Substitutions in a minibinder against UPF0102 protein A2927_01470

The target was UPF0102 protein A2927_01470, from the Patescibacteria group.

Target sequence: MSYKQEIGNLGEKLAQKFLISKGYRVLETNFKIRGGEVDLVCRKGKLLVFAEVKTRTNQNFGYPEESFDFKKRQRFQKAVLRYLLRSRYQSPWQVDLISIEIDKIAKKAKLRHYQAVEL

Starting binder sequence: MKKNLSEKEKELLEVFEKAVKELAEKYGLSVEEFKKTEDYKILKKNYEESDPNEPFPFFVPDDGAVMIYLL

Predicted structure:
């Protein structure tokens, strides 16, 4: 497993633990369809939340950072629409961004949760 | 109840106790005062529900962010 994959996996685990501690119920992780993906699908009460997890490390030794580009947005949106159609969901839903900065040397992470973001 | 802690369980307890002391200091409280806060209740619940083989999340409000301590 690459260093980038390892950091991304840790970030997704931290995001899940954070959301659960805030009363969210995680419904799916790494929801994938042909041409689309969503990192987390969760719910708080009747609110359905599609979350993208963006993980960075300040130990990027020439290592390319993950970025949101146009194609990633299209893939995310496609997966959200597929999930909504499959589930026949009729209640409110939103898109969240969870940004995580990991410092493995200090053994700490900083998490910001941006709710109801526009894509 | 008499229970011996595994090495991982001891490590988790030490991180939890360190986090309690650091948070109390950050908030300008004694440890006794900090233990009456909602943040302590969350931290303690996180500790009690932790799997010793997983990262220990330690959630502290920090200017719109949350700090997490890792094992």
């Amino acid at each position: 497993m690459s260093y980038k994959q390892e950091i991304g996996n840790l970030g997704e685990k931290l995001a899940q633990k954070f959301l659960i501690s805030k009363g969210y119920r995680v419904l799916e992780t790494n929801f994938k369809i042909r041409g689309g993906e969503v990192d987390l699908v969760c719910r708080k009460g009747k609110l359905l939340v599609f979350a993208e997890v963006k993980t960075r490390t300040n130990q990027n030794f020439g290592y390319p950072e993950e970025s949101f580009d146009f194609k990633k947005r299209q893939r995310f949106q496609k997966a959200v629409l597929r999930y909504l159609l499959r589930s026949r969901y009729q209640s409110p839903w939103q898109v969240d961004l969870i940004s995580i900065e990991i410092d493995k040397i200090a053994k700490k992470a900083k998490l910001r949760h941006y709710q109801a973001v526009e894509l | 109840m008499k229970k011996n802690l595994s090495e991982k369980e001891k490590e988790l307890l030490e991180v939890f106790e360190k986090a309690v002391k650091e948070l109390a200091e950050k908030y300008g409280l004694s440890v006794e005062e900090f233990k009456k806060t909602e943040d302590y209740k969350i931290l303690k619940k996180n500790y009690e529900e932790s799997d010793p083989n997983e990262p220990f999340p330690f959630f502290v409000p920090d200017d719109g962010a949350v700090m997490i301590y890792l094992l």

None of these binders was made or assayed, so every structure and binding effect is a prediction.

The first mutant changed the binder's Y to L at position 69 and L to Q at position 70. By the model, it was less likely to bind than the start. In the binder's second strand, Y69 had rested against target K108, and L70 against target L14, K107 and K108. The mutant could not be placed reliably. Polar glutamine may have suited L14 poorly, though either substitution could have been responsible.

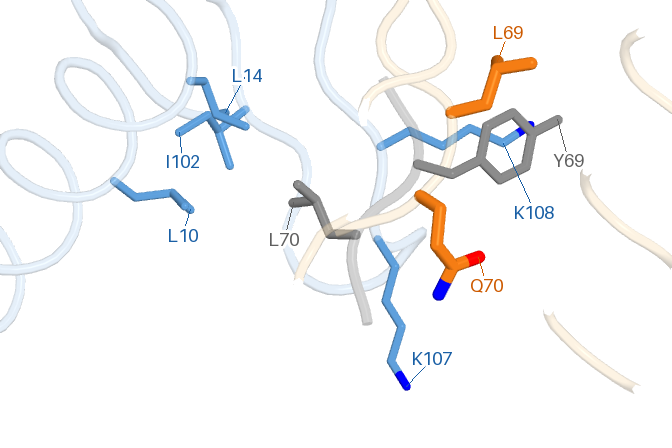
L to Q at position 70 and Y to L at position 69 near target L14, K107 and K108, with old side chains gray, new ones orange and target residues blue. Dashes in these pictures mark polar contacts in a single prediction; the text follows the consensus of the predictions, so the two can differ.

The next mutant combined F to Y at position 59, D to E at position 62 and V to P at position 66. Binding was predicted to be less likely than for the start, and the binder's placement was uncertain. In the first strand, F59 had touched target K17 and F18, and D62 had formed a salt bridge with target K110. Second-strand V66 had shared a backbone hydrogen bond with target L111, a pairing that proline, lacking an amide hydrogen, may have disturbed.

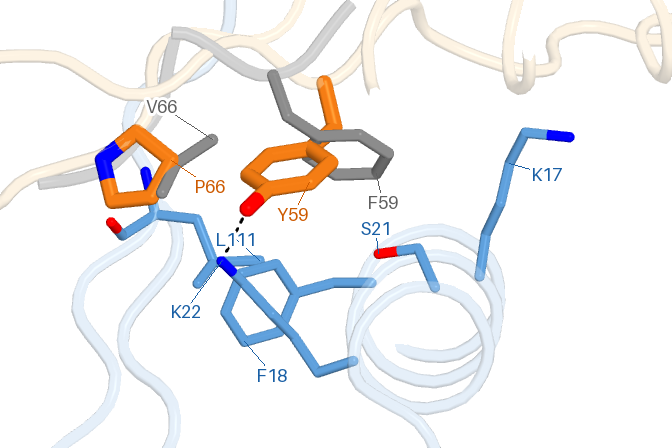
V to P at position 66 and F to Y at position 59 near target K17, F18 and L111.

Changing A to Q at position 65, L to Y at position 70 and L to K at position 71 made binding less likely in the model. Binder A65 had lain against target K110 and R112, while terminal L71 only grazed target K107. No dependable structure emerged to show which substitution mattered.

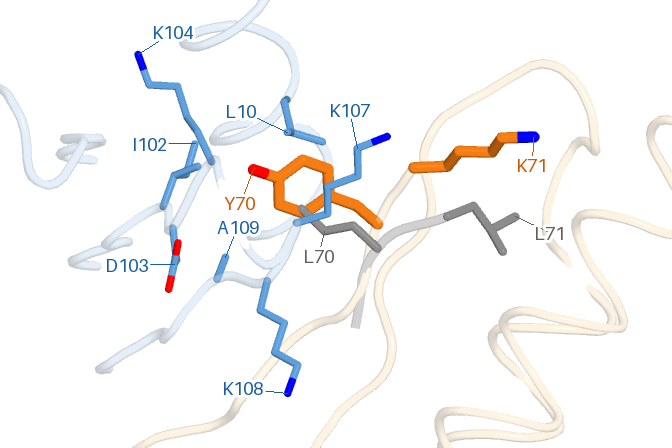
L to Y at position 70 and L to K at position 71 near target L10, I102 and K107.

With F to N at position 59, M to L at position 67 and Y to E at position 69, the binder was predicted less likely to bind than the start. Its position was unresolved. Losing the aromatic rings that had covered target K17, F18 and K108 was a plausible cost.

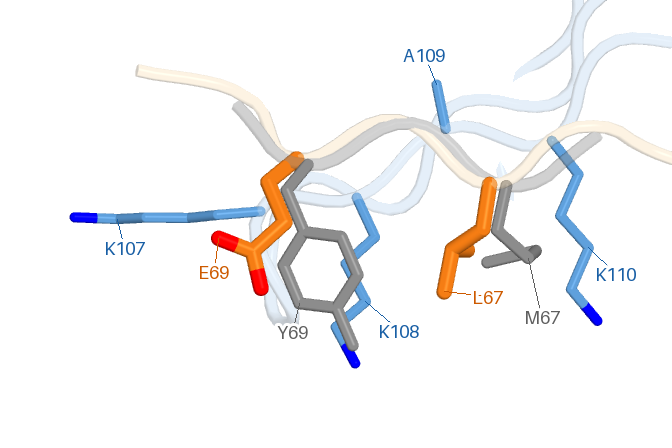
M to L at position 67 and Y to E at position 69 near target K108 and K110.

E to R at position 54, paired with F to L at position 59, lowered the modelled likelihood of binding and left no trustworthy complex. Binder loop residue E54 had formed a salt bridge with target K13, which arginine would be expected to repel, and leucine offered less surface than F59. The start remained the best design so far.

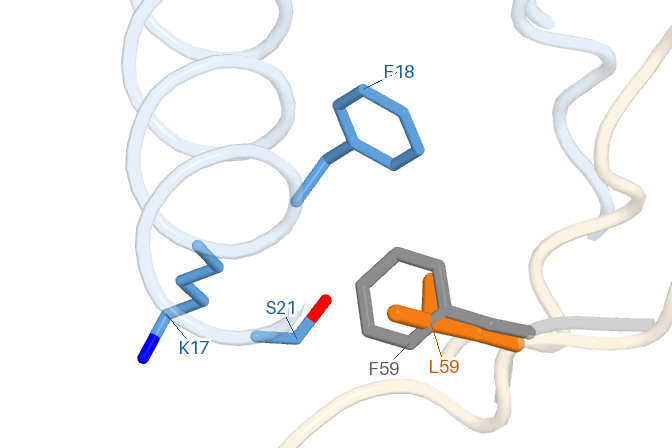
F to L at position 59 near target K17, F18 and S21.

The sixth mutant carried M to L at position 67, L to F at position 70 and L to P at position 71. It was more likely to bind, by the model, and became the best design so far. Binder F70 kept leucine's contacts, including a backbone hydrogen bond with target K107, and also reached target L10. L67 touched target K110 but no longer K108, and P71 stayed at the margin. The ring's wider hydrophobic coverage may have helped, although it was not tested alone.

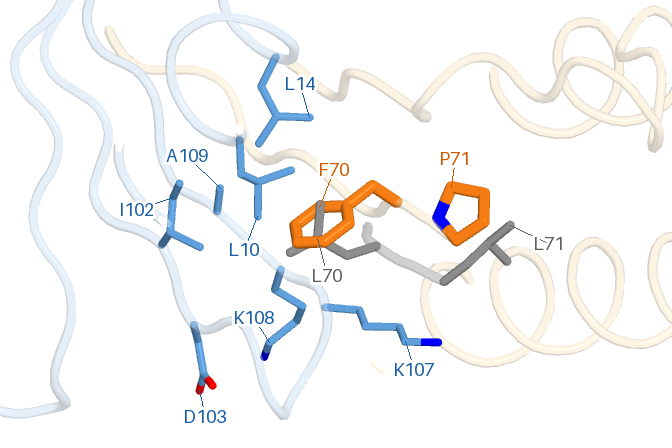
L to F at position 70 and L to P at position 71 near target L10, L14 and K107.

On that new background came E to R at position 11, K to E at position 18 and L to F at position 67. The model found this mutant far less likely to bind and could not settle its placement. In the binder's first helix, E11 had made no lasting contact, but K18 had hydrogen-bonded to the backbone of target A106. Glutamate could not donate such a bond, which may explain part of the loss.

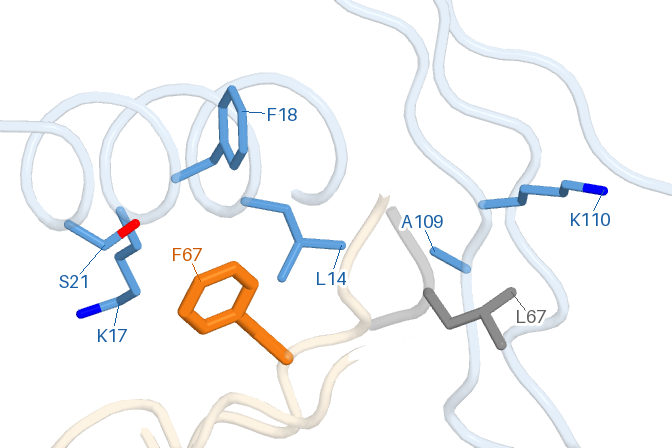
L to F at position 67, overlaid on the earlier design's pose, with target A109 and K110.

A single substitution, P to K at position 71, left the binder less likely to bind in the prediction. Both residues merely brushed target K107. Elsewhere, binder E54 gained a salt bridge with target K17 and F56 met target L10 and K13, while P57 left target L14. These mixed shifts gave no clear explanation, and proline stayed.

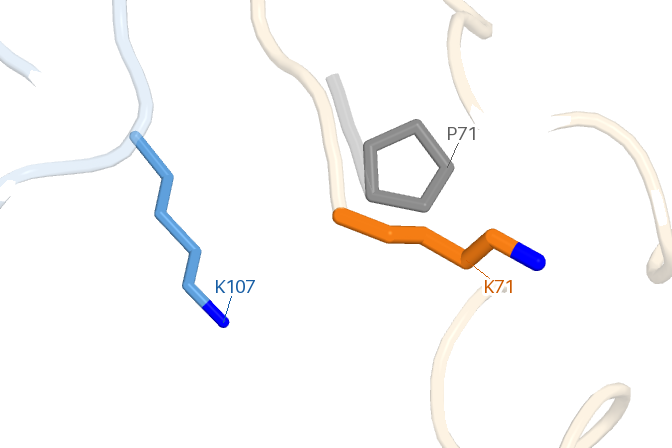
P to K at position 71 beside target K107.

E to T at position 22 made binding less likely, by the model. From the binder's first helix, E22 had formed a salt bridge with target K108. Short, neutral threonine hardly reached that lysine, suggesting that the charge pair mattered.

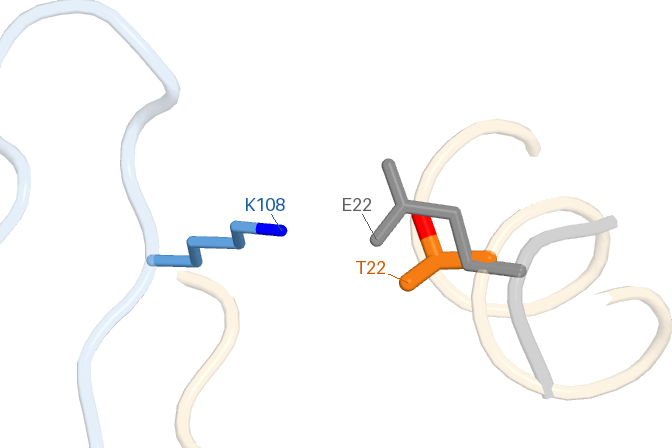
E to T at position 22 beside target K108.

E to D at position 22 made predicted binding more likely and was carried forward. Aspartate preserved the salt bridge with target K108, and binder K18 gained a hydrogen bond to the backbone of target K107. The shorter acid perhaps let the helix sit more favorably while keeping the charge that threonine lacked.

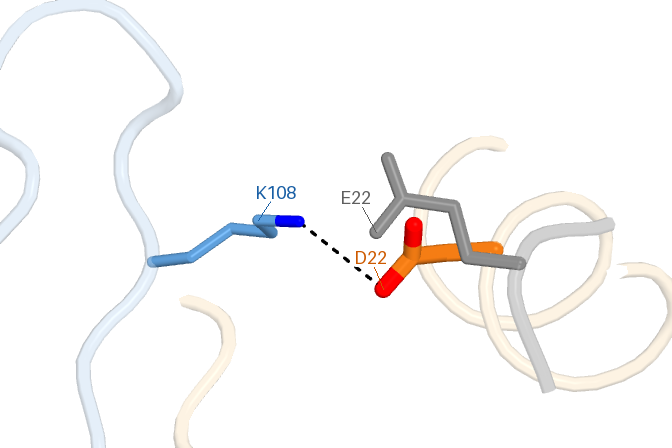
E to D at position 22 beside target K108.

The next mutant had F to E at position 56, V to T at position 66 and L to M at position 67. The model judged it less likely to bind than the best design so far. Binder loop position 56 traded contact with target K17 and I20 for a salt bridge with K17. T66 kept valine's contacts, and M67 added target K108. Possible costs were a polar hydroxyl near target F18 and the loss of binder K18's hydrogen bonds to target A106 and K107.

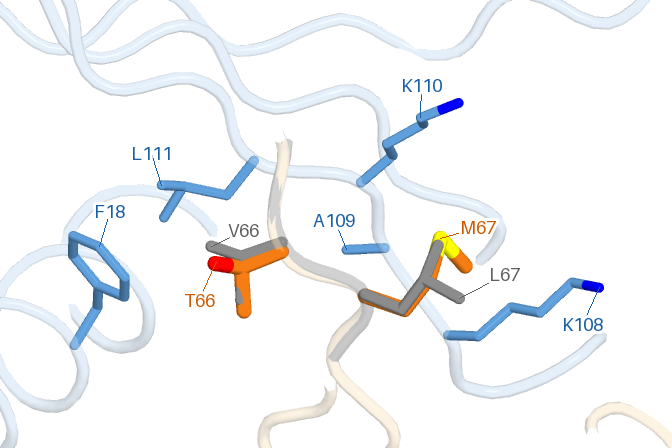
V to T at position 66 and L to M at position 67 near target F18, K108, K110 and L111.

Together, D to E at position 22, F to W at position 59 and F to L at position 70 reduced the computed likelihood of binding. The salt bridge with target K108 survived, but W59 lost target F18 and L70 lost target L10. Binder K18's hydrogen bonds also disappeared, as did F56's contact with target I20, so the cost may have been shared.

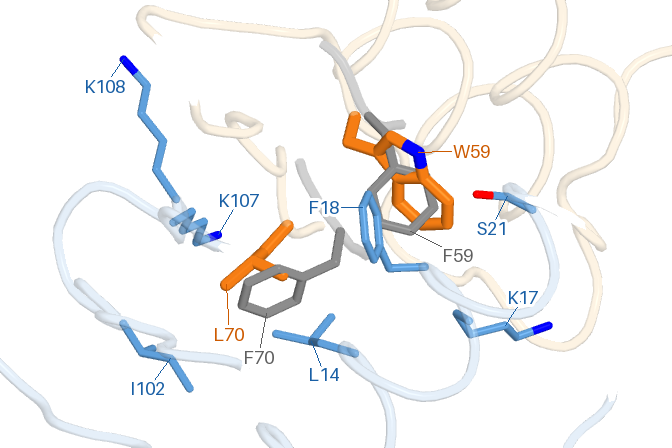
F to L at position 70 and F to W at position 59 near target L14, K17, F18 and S21.

A mutant with F to N at position 59, Y to K at position 69 and F to Y at position 70 was far less likely to bind, by the model. No reliable arrangement was found. It put more polar groups where phenylalanines had met target L10, L14 and F18, and a positive charge where Y69 had met target K108, any of which could have hurt.

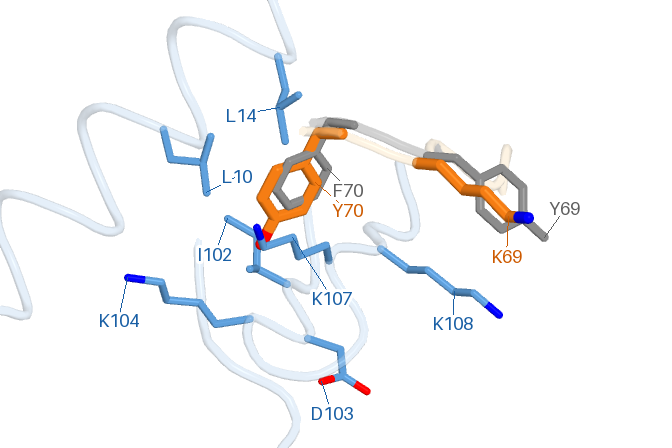
F to Y at position 70 and Y to K at position 69 near target L10, L14 and K108.

I to R at position 68, on its own, made modelled binding far less likely and left the complex undefined. Binder I68 had nestled among target L14, A109 and L111, with a backbone hydrogen bond to A109. That nonpolar site probably could not accommodate a long, charged side chain.

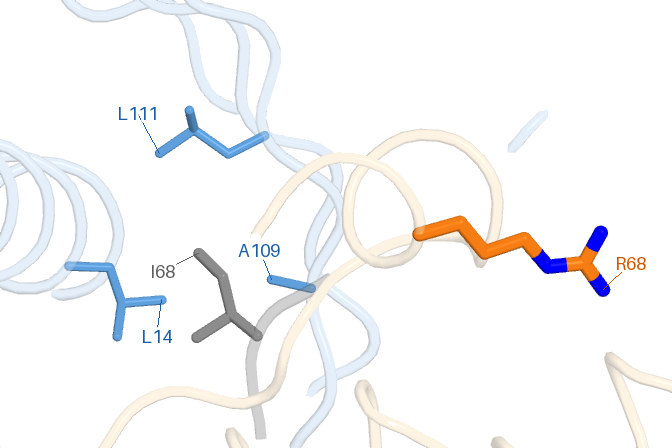
I to R at position 68, overlaid on the earlier design's pose, with target L14, A109 and L111.

K to R at position 18 with F to E at position 56 gave a mutant predicted more likely to bind, and both were kept. Binder R18 lay against target K107 and hydrogen-bonded to its backbone despite their like charges, but lost the bond to A106. E56 exchanged contact with target K17 and I20 for a salt bridge with K17, and P57 left target L14. Since E56 had also appeared in a losing mutant, its salt bridge did not guarantee a gain, and neither substitution could be credited alone.

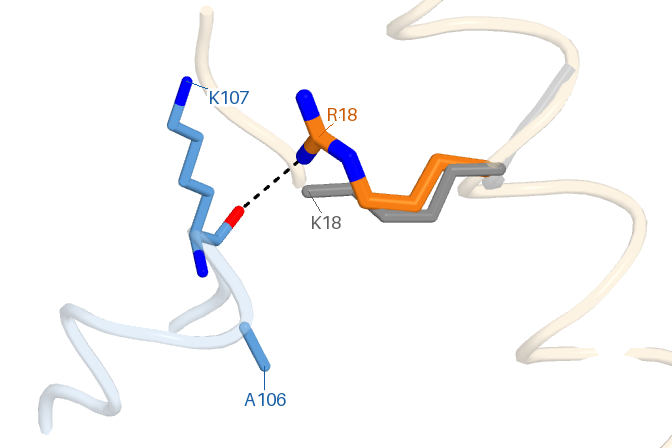
K to R at position 18 near target A106 and K107.

After E to R at position 56 and F to E at position 70, binding was far less likely in the model, with no credible placement. Arginine reversed the charge facing target K17, while glutamate replaced a ring that had touched target L10, L14 and I102. Both were plausible chemical mismatches.

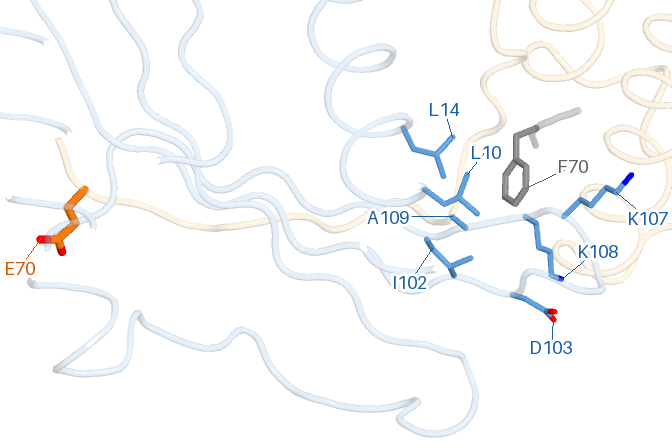
F to E at position 70, overlaid on the earlier design's pose, with target L10, L14 and I102.

Another mutant joined F to Y at position 59, L to M at position 67 and F to L at position 70. By the model, it was less likely to bind than the best design so far. Y59 hydrogen-bonded to the backbone of target L14 but lost target K17 and S21, and L70 no longer reached target L10 or I102. M67 still touched target K110, which binder K26 now approached with a like charge. Reduced packing may have outweighed the new bond.

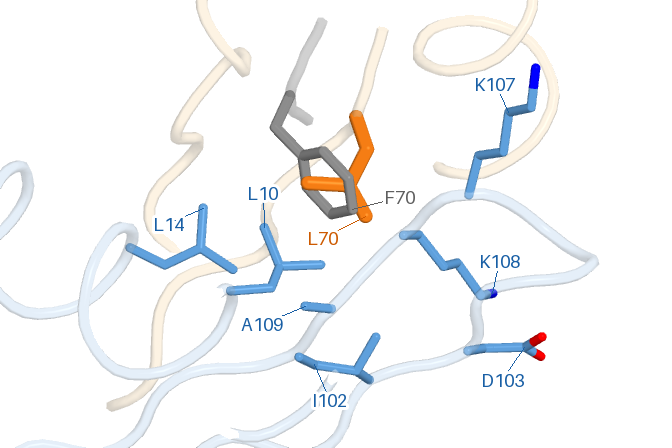
F to L at position 70 near target L10, L14 and I102.

The best design overall was the fifteenth mutant, which differed from the start by R18, D22, E56, L67, F70 and P71. It had a confidently modelled interface and was predicted far more likely to bind than the start.

Final binder sequence: MKKNLSEKEKELLEVFERAVKDLAEKYGLSVEEFKKTEDYKILKKNYEESDPNEPEPFFVPDDGAVLIYFP

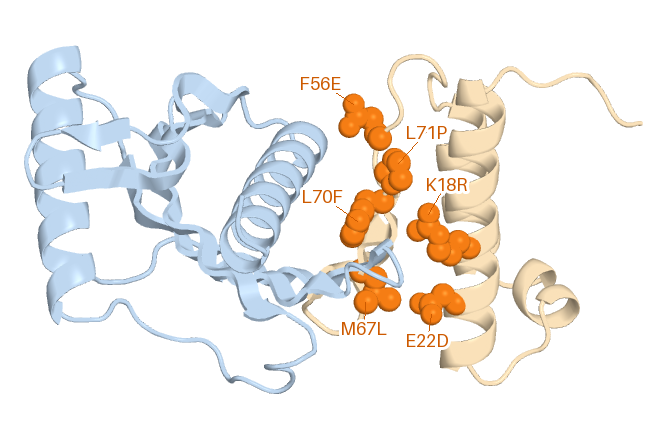
The final complex, with the target pale blue, the binder pale orange and side chains that differ from the start as orange spheres.

The predictions favored a binder strand whose positions 66, 68 and 70 paired with the backbone of target L111, A109 and K107 and carried hydrophobic side chains. These were valine against target F18, isoleucine against L14, A109 and L111, and phenylalanine reaching L10, L14 and I102. Phenylalanine was also preferred at binder position 59, against target K17, F18 and S21, although positions 59, 66 and 70 only ever changed alongside others.

Around this core, the favored design met target lysines with acids: D22 with K108, E56 with K17 and D62 with K110. The evidence was clearest at position 22, where aspartate beat glutamate and glutamate beat threonine. The design also had a hydrogen-bond donor at position 18, and proline did better than lysine at 71. The predictions argued most directly against arginine at 68 and, through combined mutants, against polar groups at 59 or 70, proline or threonine at 66, and positive charges at 54, 56 or 69, facing target lysines.